Side-chain substitutions in a minibinder against a Herbaspirillum LprI-like protein

The site poses a problem of mixed chemistry: its helices place leucines among arginines, acidic residues and amides, so a binder must cover nonpolar patches without stranding the polar groups beside them. The target is the lysozyme inhibitor LprI-like N-terminal domain-containing protein from Herbaspirillum, and the sequence used may represent one domain of it. All structures and binding effects described here come from prediction, not from measurement.

Target sequence: MKALLRSLSLLGALLVLGSQAAQAADCTKAATQAEMNACASQTLTQSDADLNATYMAYRDKLDRARQNELREVQLAWLKYRDLSCRFESAASAGGSVAATVRQTCLAEKTRQRTDELKALAGCQEGDVACVR

Starting binder, 86 residues: MVDALYDAFDQLIYLLLTRRSQESPESVEEALEELLEAADEDEEDFEEAAKEDEELEESKDDEEAEFDDLREFIREIIEDLREEAQ

Predicted complex (target, then binder):
Amino acid sequence: MKALLRSLSLLGALLVLGSQAAQAADCTKAATQAEMNACASQTLTQSDADLNATYMAYRDKLDRARQNELREVQLAWLKYRDLSCRFESAASAGGSVAATVRQTCLAEKTRQRTDELKALAGCQEGDVACVR
Amino acid sequence: MVDALYDAFDQLIYLLLTRRSQESPESVEEALEELLEAADEDEEDFEEAAKEDEELEESKDDEEAEFDDLREFIREIIEDLREEAQ
């Protein structure tokens, strides 16, 4: 009973975290480092939302075994994105631009993943590479 | 019960995707540890059901392997969060 209530609270907390209304930074006027960081953060937030919507739509087309495989791939991809962008932004570590460089990297990797999932979801029947 | 666990993993994927804007890796770590605890409980319930059904018993090894893989990924994420907090 208590463990079930903790699990429900965890699920509820996760859902609430995903429902925030973002206030957009004006990226056409970003001139200071703080404004550029906010713009990069806004872009990453939109890219994350696009990926998650694409992931859920594709997941829903798969049977259970394929859904679990997709979860494993997505978890591995999350680690790849974080490590790759830490590696690619290492030269700017400690500088005022570091957050912008890292978040731009994360957004681009996230956009690329979204395109990959869309391609998988648009697979034509009869394509031998098509995951069903 | 198993479906709820898979839904929790999808919510975890979303949390991990967006966590860089949140200030408390400790709360994320606690959520991950509770997910691992819930997964242990769901595996126990599945094993009891498998004892009553031969077809379910045959699928048990595949289900356990999938849970083990997901647990391993979650443990790696927890380690990464602990390293980030340092």

The starting binder lays helix 1 across target residues including D48, N52, Y55, R59, R71, L75 and L78, while helix 3 reaches target N68, E72, L75 and R86. Each variant is made from, and compared with, the best design so far, called the current lead.

1. F73S replaces a helix 3 phenylalanine that rests against target E72 and L75. Predicted affinity is higher, and the variant becomes the current lead. S73 has no persistent contact with the target, while binder Q11 and A38 now meet L11 and A3 in the target's N-terminal stretch. The ring is evidently dispensable, and removing bulk beside an acidic residue may let the binder settle more comfortably.

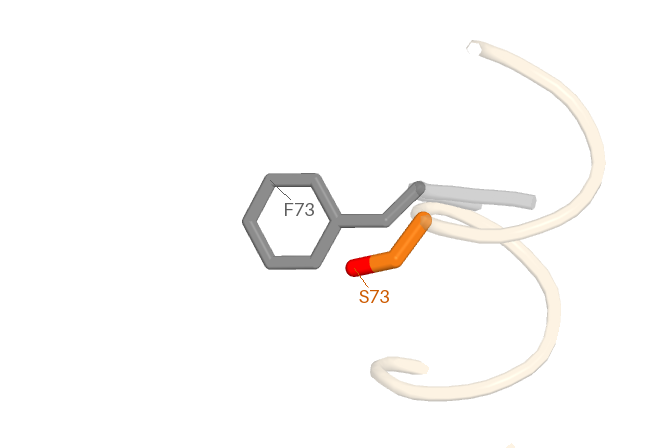
F73S, with the earlier binder overlaid on the new pose and no target residue near enough to draw; close-ups show old side chains in gray, new ones in orange and target residues in blue. In every panel, a dashed line is a polar contact in that particular model; the text follows the consensus of the predictions, so the two can differ.

2. L5E/D10I changes two helix 1 residues. Binder L5 touches target A3, and binder D10 hydrogen-bonds to target Y55 and forms salt bridges with R59 and R71. Predicted affinity decreases sharply, and the pair is discarded. The complex can no longer be modelled with confidence. Isoleucine cannot replace a carboxylate between arginines, which is a likely cause, but the charge introduced at position 5 may also contribute.

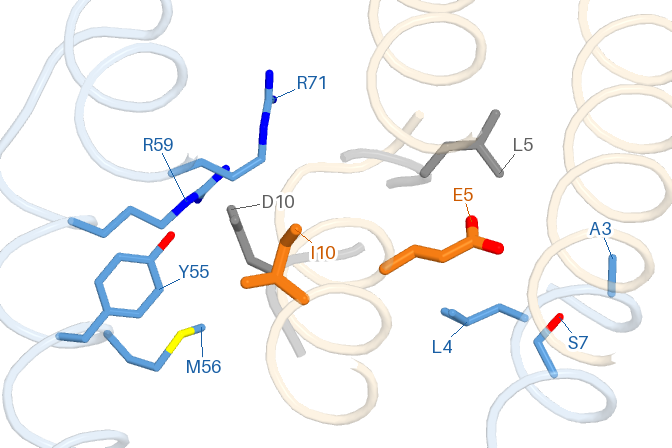
L5E/D10I, with target A3, L4, S7, Y55, M56, R59 and R71.

3. F9Y/Q22R alters a helix 1 phenylalanine lying against target R71 and a loop glutamine with no lasting target contact. The variant comes out ahead in the prediction, and both substitutions are carried forward. Y9 still lies against R71, and R22 finds no regular partner. The binder moves, so that its R20 pairs with target D82 and touches L106 and its L17 reaches N52, while its D7 loses a salt bridge to R59. The gain may come from this repositioning, but this variant cannot assign it to either substitution.

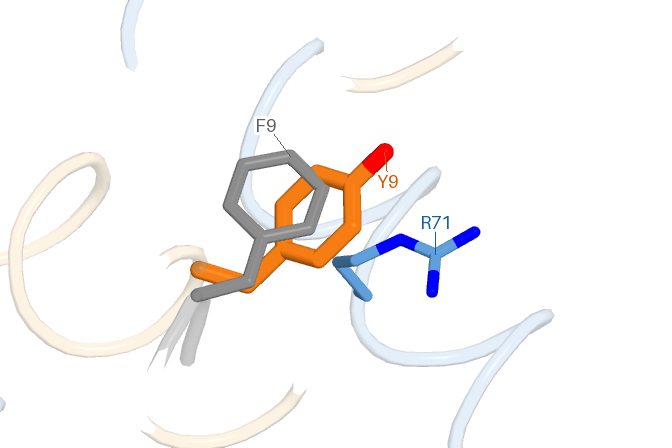
The F9Y substitution, with target R71.

4. M1Q changes the binder's first residue, which only grazes target N68. The substitution is expected to hurt and is not kept. Q1 does not engage the target, and the binder settles differently: its D7 regains target R59, but its I13, L16 and L17 lose contact with target Y55, L78 and N52, respectively. Poorer packing along helix 1 may account for the loss, although the contacts do not show why so peripheral a change causes it.

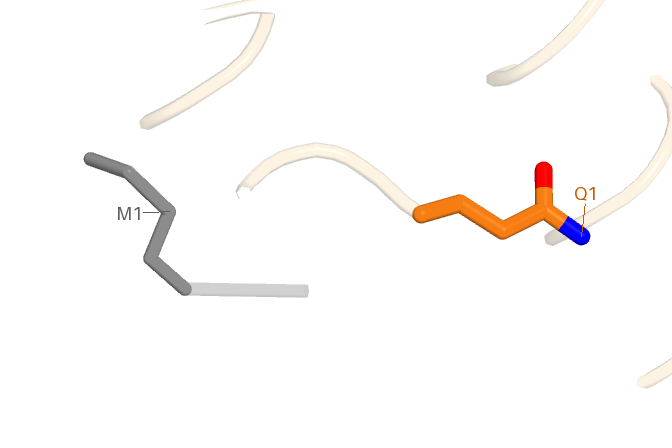
M1Q, with the earlier binder overlaid on the new pose and no target residue close enough to draw.

5. Y14L replaces the helix 1 tyrosine that sits against target N52. Predicted affinity is much lower, and the tyrosine stays. The binder adopts another binding arrangement, in which L14 meets target Y55 and Q74. A broad ring with a polar tip probably suits the amide of N52 better than a branched aliphatic group does, and may help fix the position of the helix.

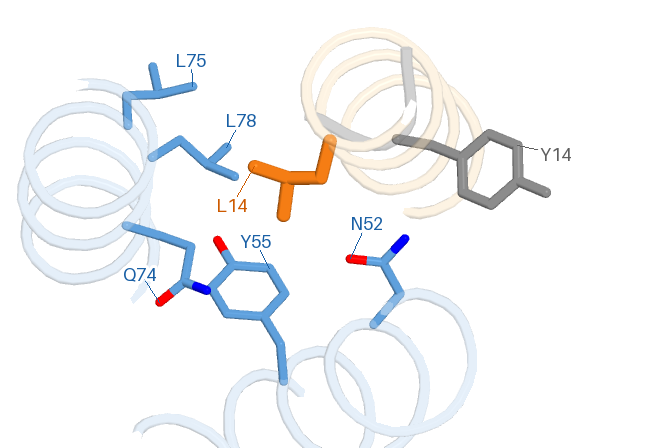
Y14L, with target N52, Y55, Q74, L75 and L78.

6. E84M substitutes the glutamate near the end of helix 3 that forms a salt bridge with target R86. The change is predicted to be strongly deleterious, so the current lead stands. No reliable placement of the binder emerges. Methionine offers a long, flexible chain but no charge, which suggests that the ion pair helps to secure this end of the binder.

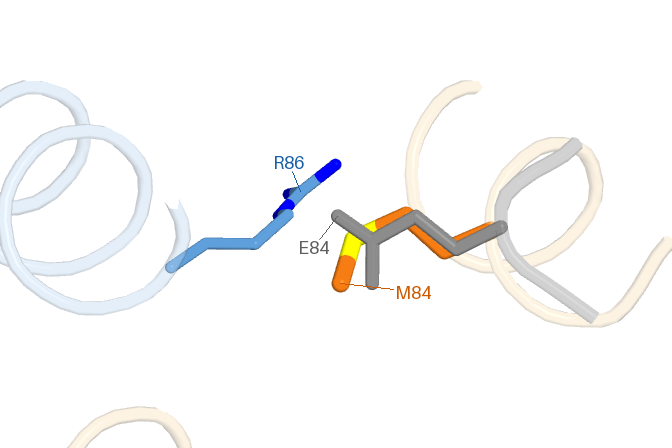
E84M, with the variant overlaid on the earlier design's pose and target R86 drawn.

7. R20K exchanges one basic residue for another in the loop after helix 1. Binder R20 forms a salt bridge with target D82, touches L106, and lies near the similarly charged R86 and R102. The variant falls far behind in the prediction and is dropped. K20 touches D82 without the salt bridge and remains near R102. The binder is also displaced, separating its L16 from target L78 and its R19 from D82. Positive charge alone appears insufficient; the reach and wider hydrogen-bonding geometry of the guanidinium group may be what matters.

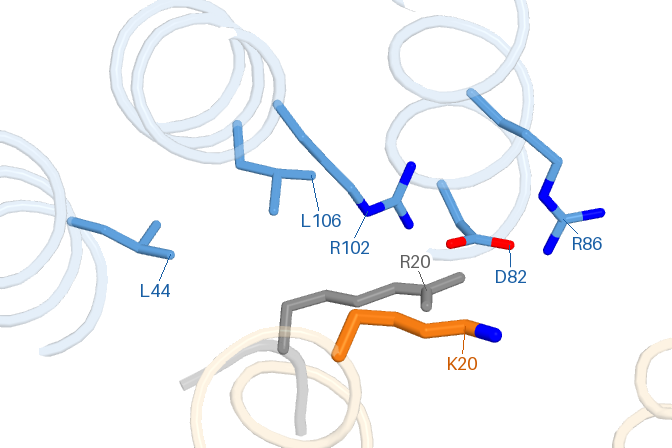
R20K, with target L44, D82, R86, R102 and L106.

8. L17M changes a helix 1 leucine that contacts target D48, N52 and L78 and makes a backbone hydrogen bond with R81. Predicted affinity decreases substantially, and the substitution is rejected. M17 keeps D48, L78 and the bond with R81, and trades N52 for L51. The binder moves, however, and its I13, L16 and R19 lose target Y55, L78 and D82, respectively. The longer side chain may disturb the seating of the helix without supplying a polar interaction in return.

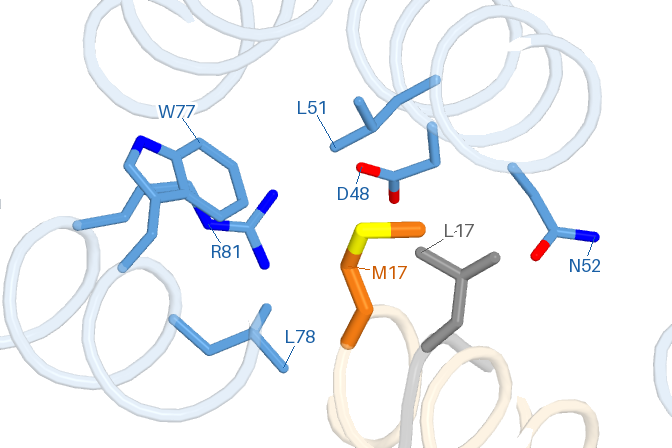
L17M, with the earlier binder overlaid on the new pose and target D48, L51, N52, W77, L78 and R81 drawn.

9. L17Q puts an amide in place of the same leucine, beside target D48, N52, L78 and R81. This is expected to help, and the variant becomes the current lead. Q17 touches the same residues as methionine does and retains the bond with R81, but also hydrogen-bonds to the backbone of target D48. Binder R22 now hydrogen-bonds to target S41 and T45, while binder R19 and R20 give up contacts with D82 and L106, respectively. Because glutamine and methionine have similar reach, their opposite outcomes point to the amide as the useful feature in this partly polar pocket.

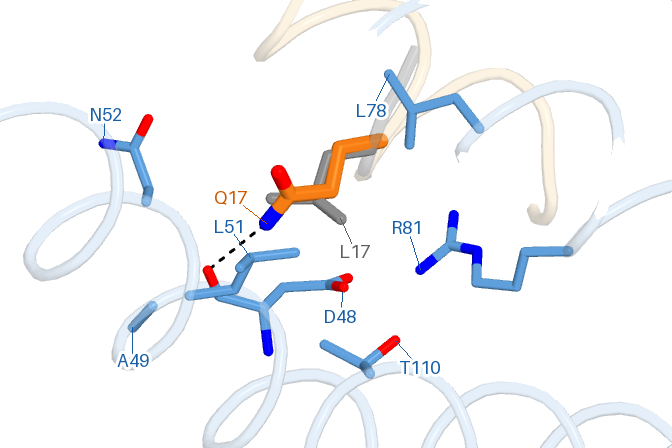
L17Q, with target D48, A49, L51, N52, L78, R81 and T110.

10. E66Y replaces a helix 3 glutamate that forms a salt bridge with target R64 and a hydrogen bond with N68. Predicted affinity increases, and the tyrosine is carried forward. Y66 rests against N68 with neither polar bond. On helix 1, binder I13 leaves target Y55, while D10 gains a hydrogen bond to Y55, contact with R59 and a salt bridge with R71. The benefit may therefore be partly indirect, with an ion pair at the edge exchanged for better engagement of D10.

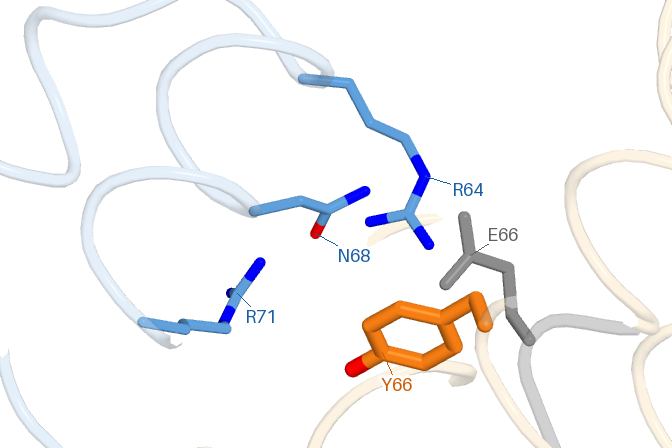
E66Y, with target R64, N68 and R71.

11. D10N converts to an amide the binder carboxylate that hydrogen-bonds to target Y55 and pairs with R59 and R71. The substitution is expected to hurt severely and is not retained. The prediction yields no dependable binding mode. Asparagine preserves the size of aspartate and can still form hydrogen bonds, so the negative charge is very likely the critical feature. This also fits variant 2, in which the same charge is removed.

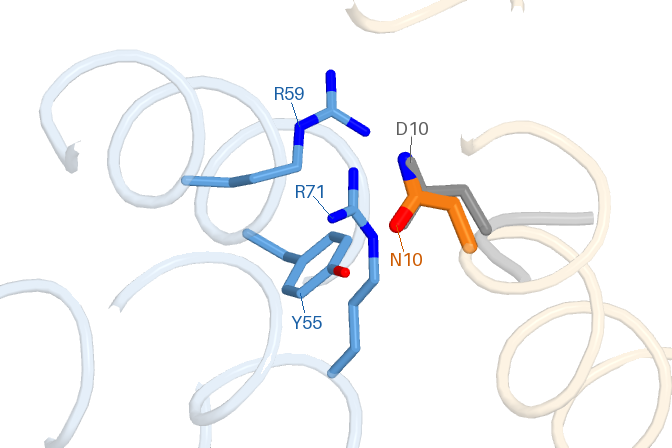
D10N, with the variant overlaid on the earlier design's pose and target Y55, R59 and R71 drawn.

12. Y14S shortens the binder residue that lies against target N52. Predicted affinity is far lower, leaving the current lead unchanged. S14 makes no sustained contact, and as the binder slips, its D10 loses the hydrogen bond to target Y55, the contact with R59 and the salt bridge with R71. Neither a small hydroxyl group nor the leucine of variant 5 stands in for tyrosine, suggesting that the large ring helps hold helix 1 in register.

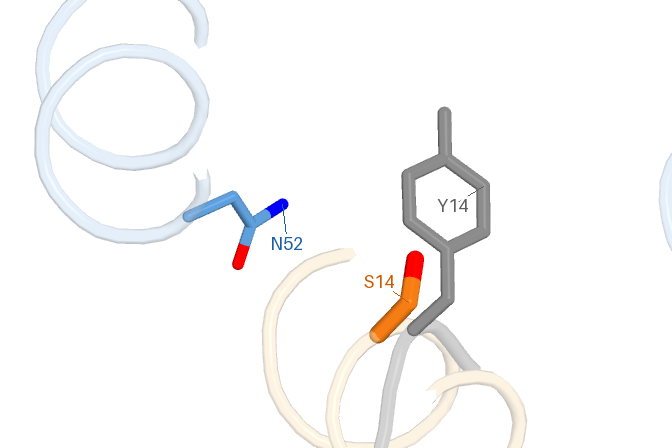
Y14S, with the earlier binder overlaid on the new pose and target N52 drawn.

13. Y9F removes the hydroxyl from a binder tyrosine that now contacts target R71 and L75. This reversion is predicted to be highly deleterious, and Y9 is kept. F9 touches the same residues, although the binder sits somewhat differently, so the contacts do not explain the loss. The variant does isolate the hydroxyl as valuable in the current lead, which suggests that F9Y contributes to the gain in variant 3.

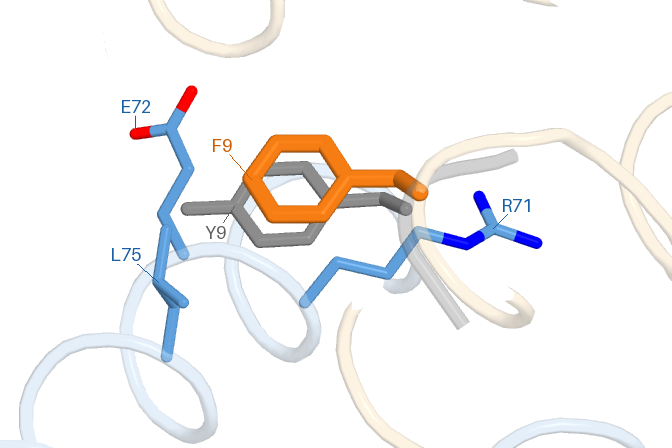
Y9F, with the earlier binder overlaid on the new pose and target R71, E72 and L75 drawn.

14. L12M replaces a helix 1 leucine in contact with target L75. The variant comes out far behind in the prediction and is set aside. M12 instead meets L10, L11 and L14 in the target's hydrophobic N-terminal stretch. With the accompanying movement, binder Y9 loses target L75, D10 its hydrogen bond to Y55, and I13 its contact with R71. The new nonpolar contacts apparently do not compensate for loosening the main site, where the more compact leucine may fit better.

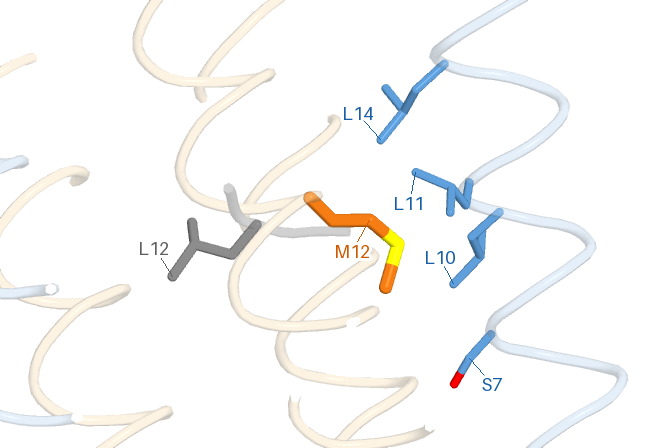
L12M, with the earlier binder overlaid on the new pose and target S7, L10, L11 and L14 drawn.

15. I77R changes a helix 3 isoleucine that makes only slight contact with target L75. Predicted affinity decreases markedly, and the isoleucine remains. R77 lies against L75 and hydrogen-bonds to its backbone, but brings positive charge close to target K79. Binder D10 also loses its bonds to target Y55 and R71, and binder T18 leaves D48. Repulsion and a disturbed helix 1 probably outweigh the added hydrogen bond.

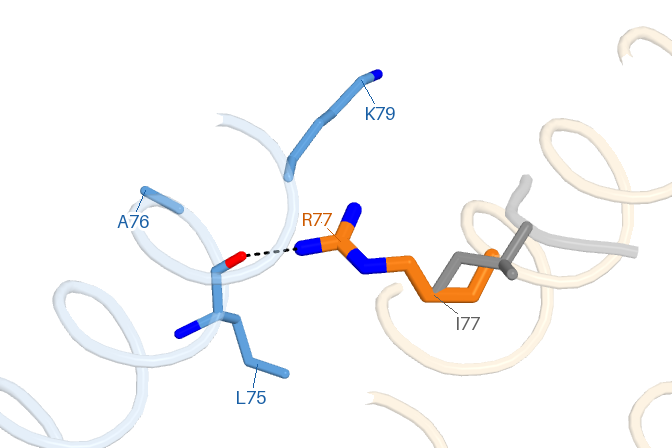
I77R, with target L75, A76 and K79.

16. Y6F/I77T alters a helix 1 tyrosine resting against target R64 and the isoleucine that brushes target L75. Predicted affinity is lower, and neither substitution is adopted. F6 only skims R64, and T77 stays at the margin of L75. In the adjusted complex, binder D3 pairs with target R64 and I13 gains Y55 and L75, but Y9 loses L75 and D10 loses its contact with R59 and its salt bridge with R71. Weaker engagement of D10 is again a plausible cause, though the two substitutions cannot be separated.

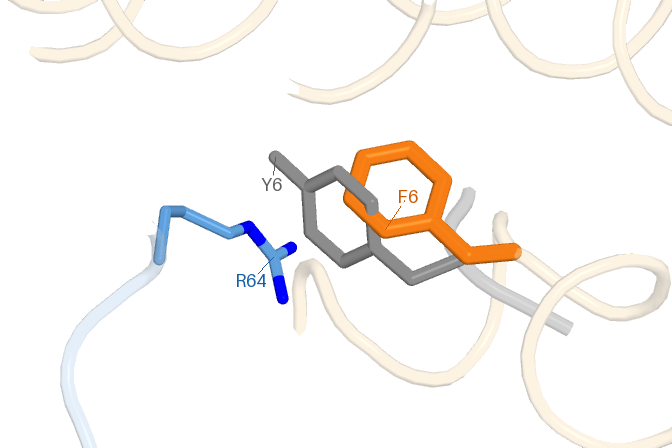
The Y6F substitution, with the earlier binder overlaid on the new pose and target R64 drawn.

The best design overall is variant 10, which carries F9Y/L17Q/Q22R/E66Y/F73S. Its predicted affinity is much higher than that of the starting binder, and its interface is modelled with confidence.

Final binder: MVDALYDAYDQLIYLLQTRRSRESPESVEEALEELLEAADEDEEDFEEAAKEDEELEESKDDEEAYFDDLRESIREIIEDLREEAQ

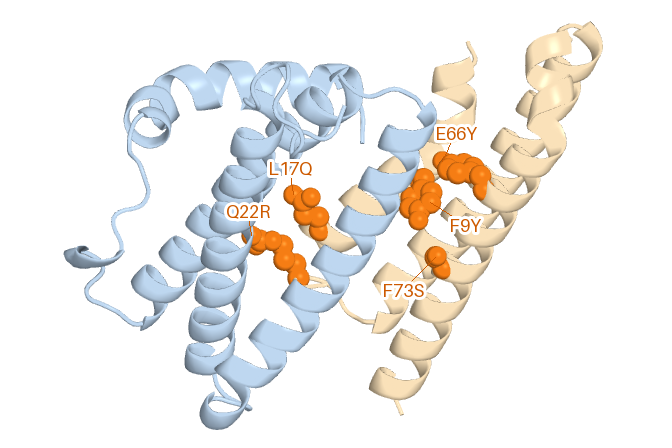
The whole final complex, with the target in pale blue, the binder in pale orange and the side chains that differ from the start as orange spheres.

The predictions favor a binder whose helix 1 carries most of the interface. They call for aspartate at binder position 10, facing target Y55, R59 and R71, and for tyrosines at 9, against R71 and L75, and at 14, against N52. Binder L12, I13 and L16 cover the patch around target L75 and L78, while position 17 does best with a glutamine that can reach the backbone of D48. In the loop, arginine is preferred to lysine at 20, and R22 hydrogen-bonds to target S41 and T45, although its contribution is never isolated. On helix 3, the predictions favor glutamate at 84 opposite target R86, tyrosine at 66 against N68, and serine over phenylalanine at 73.

They disfavor neutralizing binder D10 or E84, trimming the tyrosines at 9 or 14, placing methionine at 12 or 17, and putting arginine at 77 near target K79. Even conservative substitutions can be costly in these models, and new contacts tend not to pay when they come at the expense of the seating of helix 1.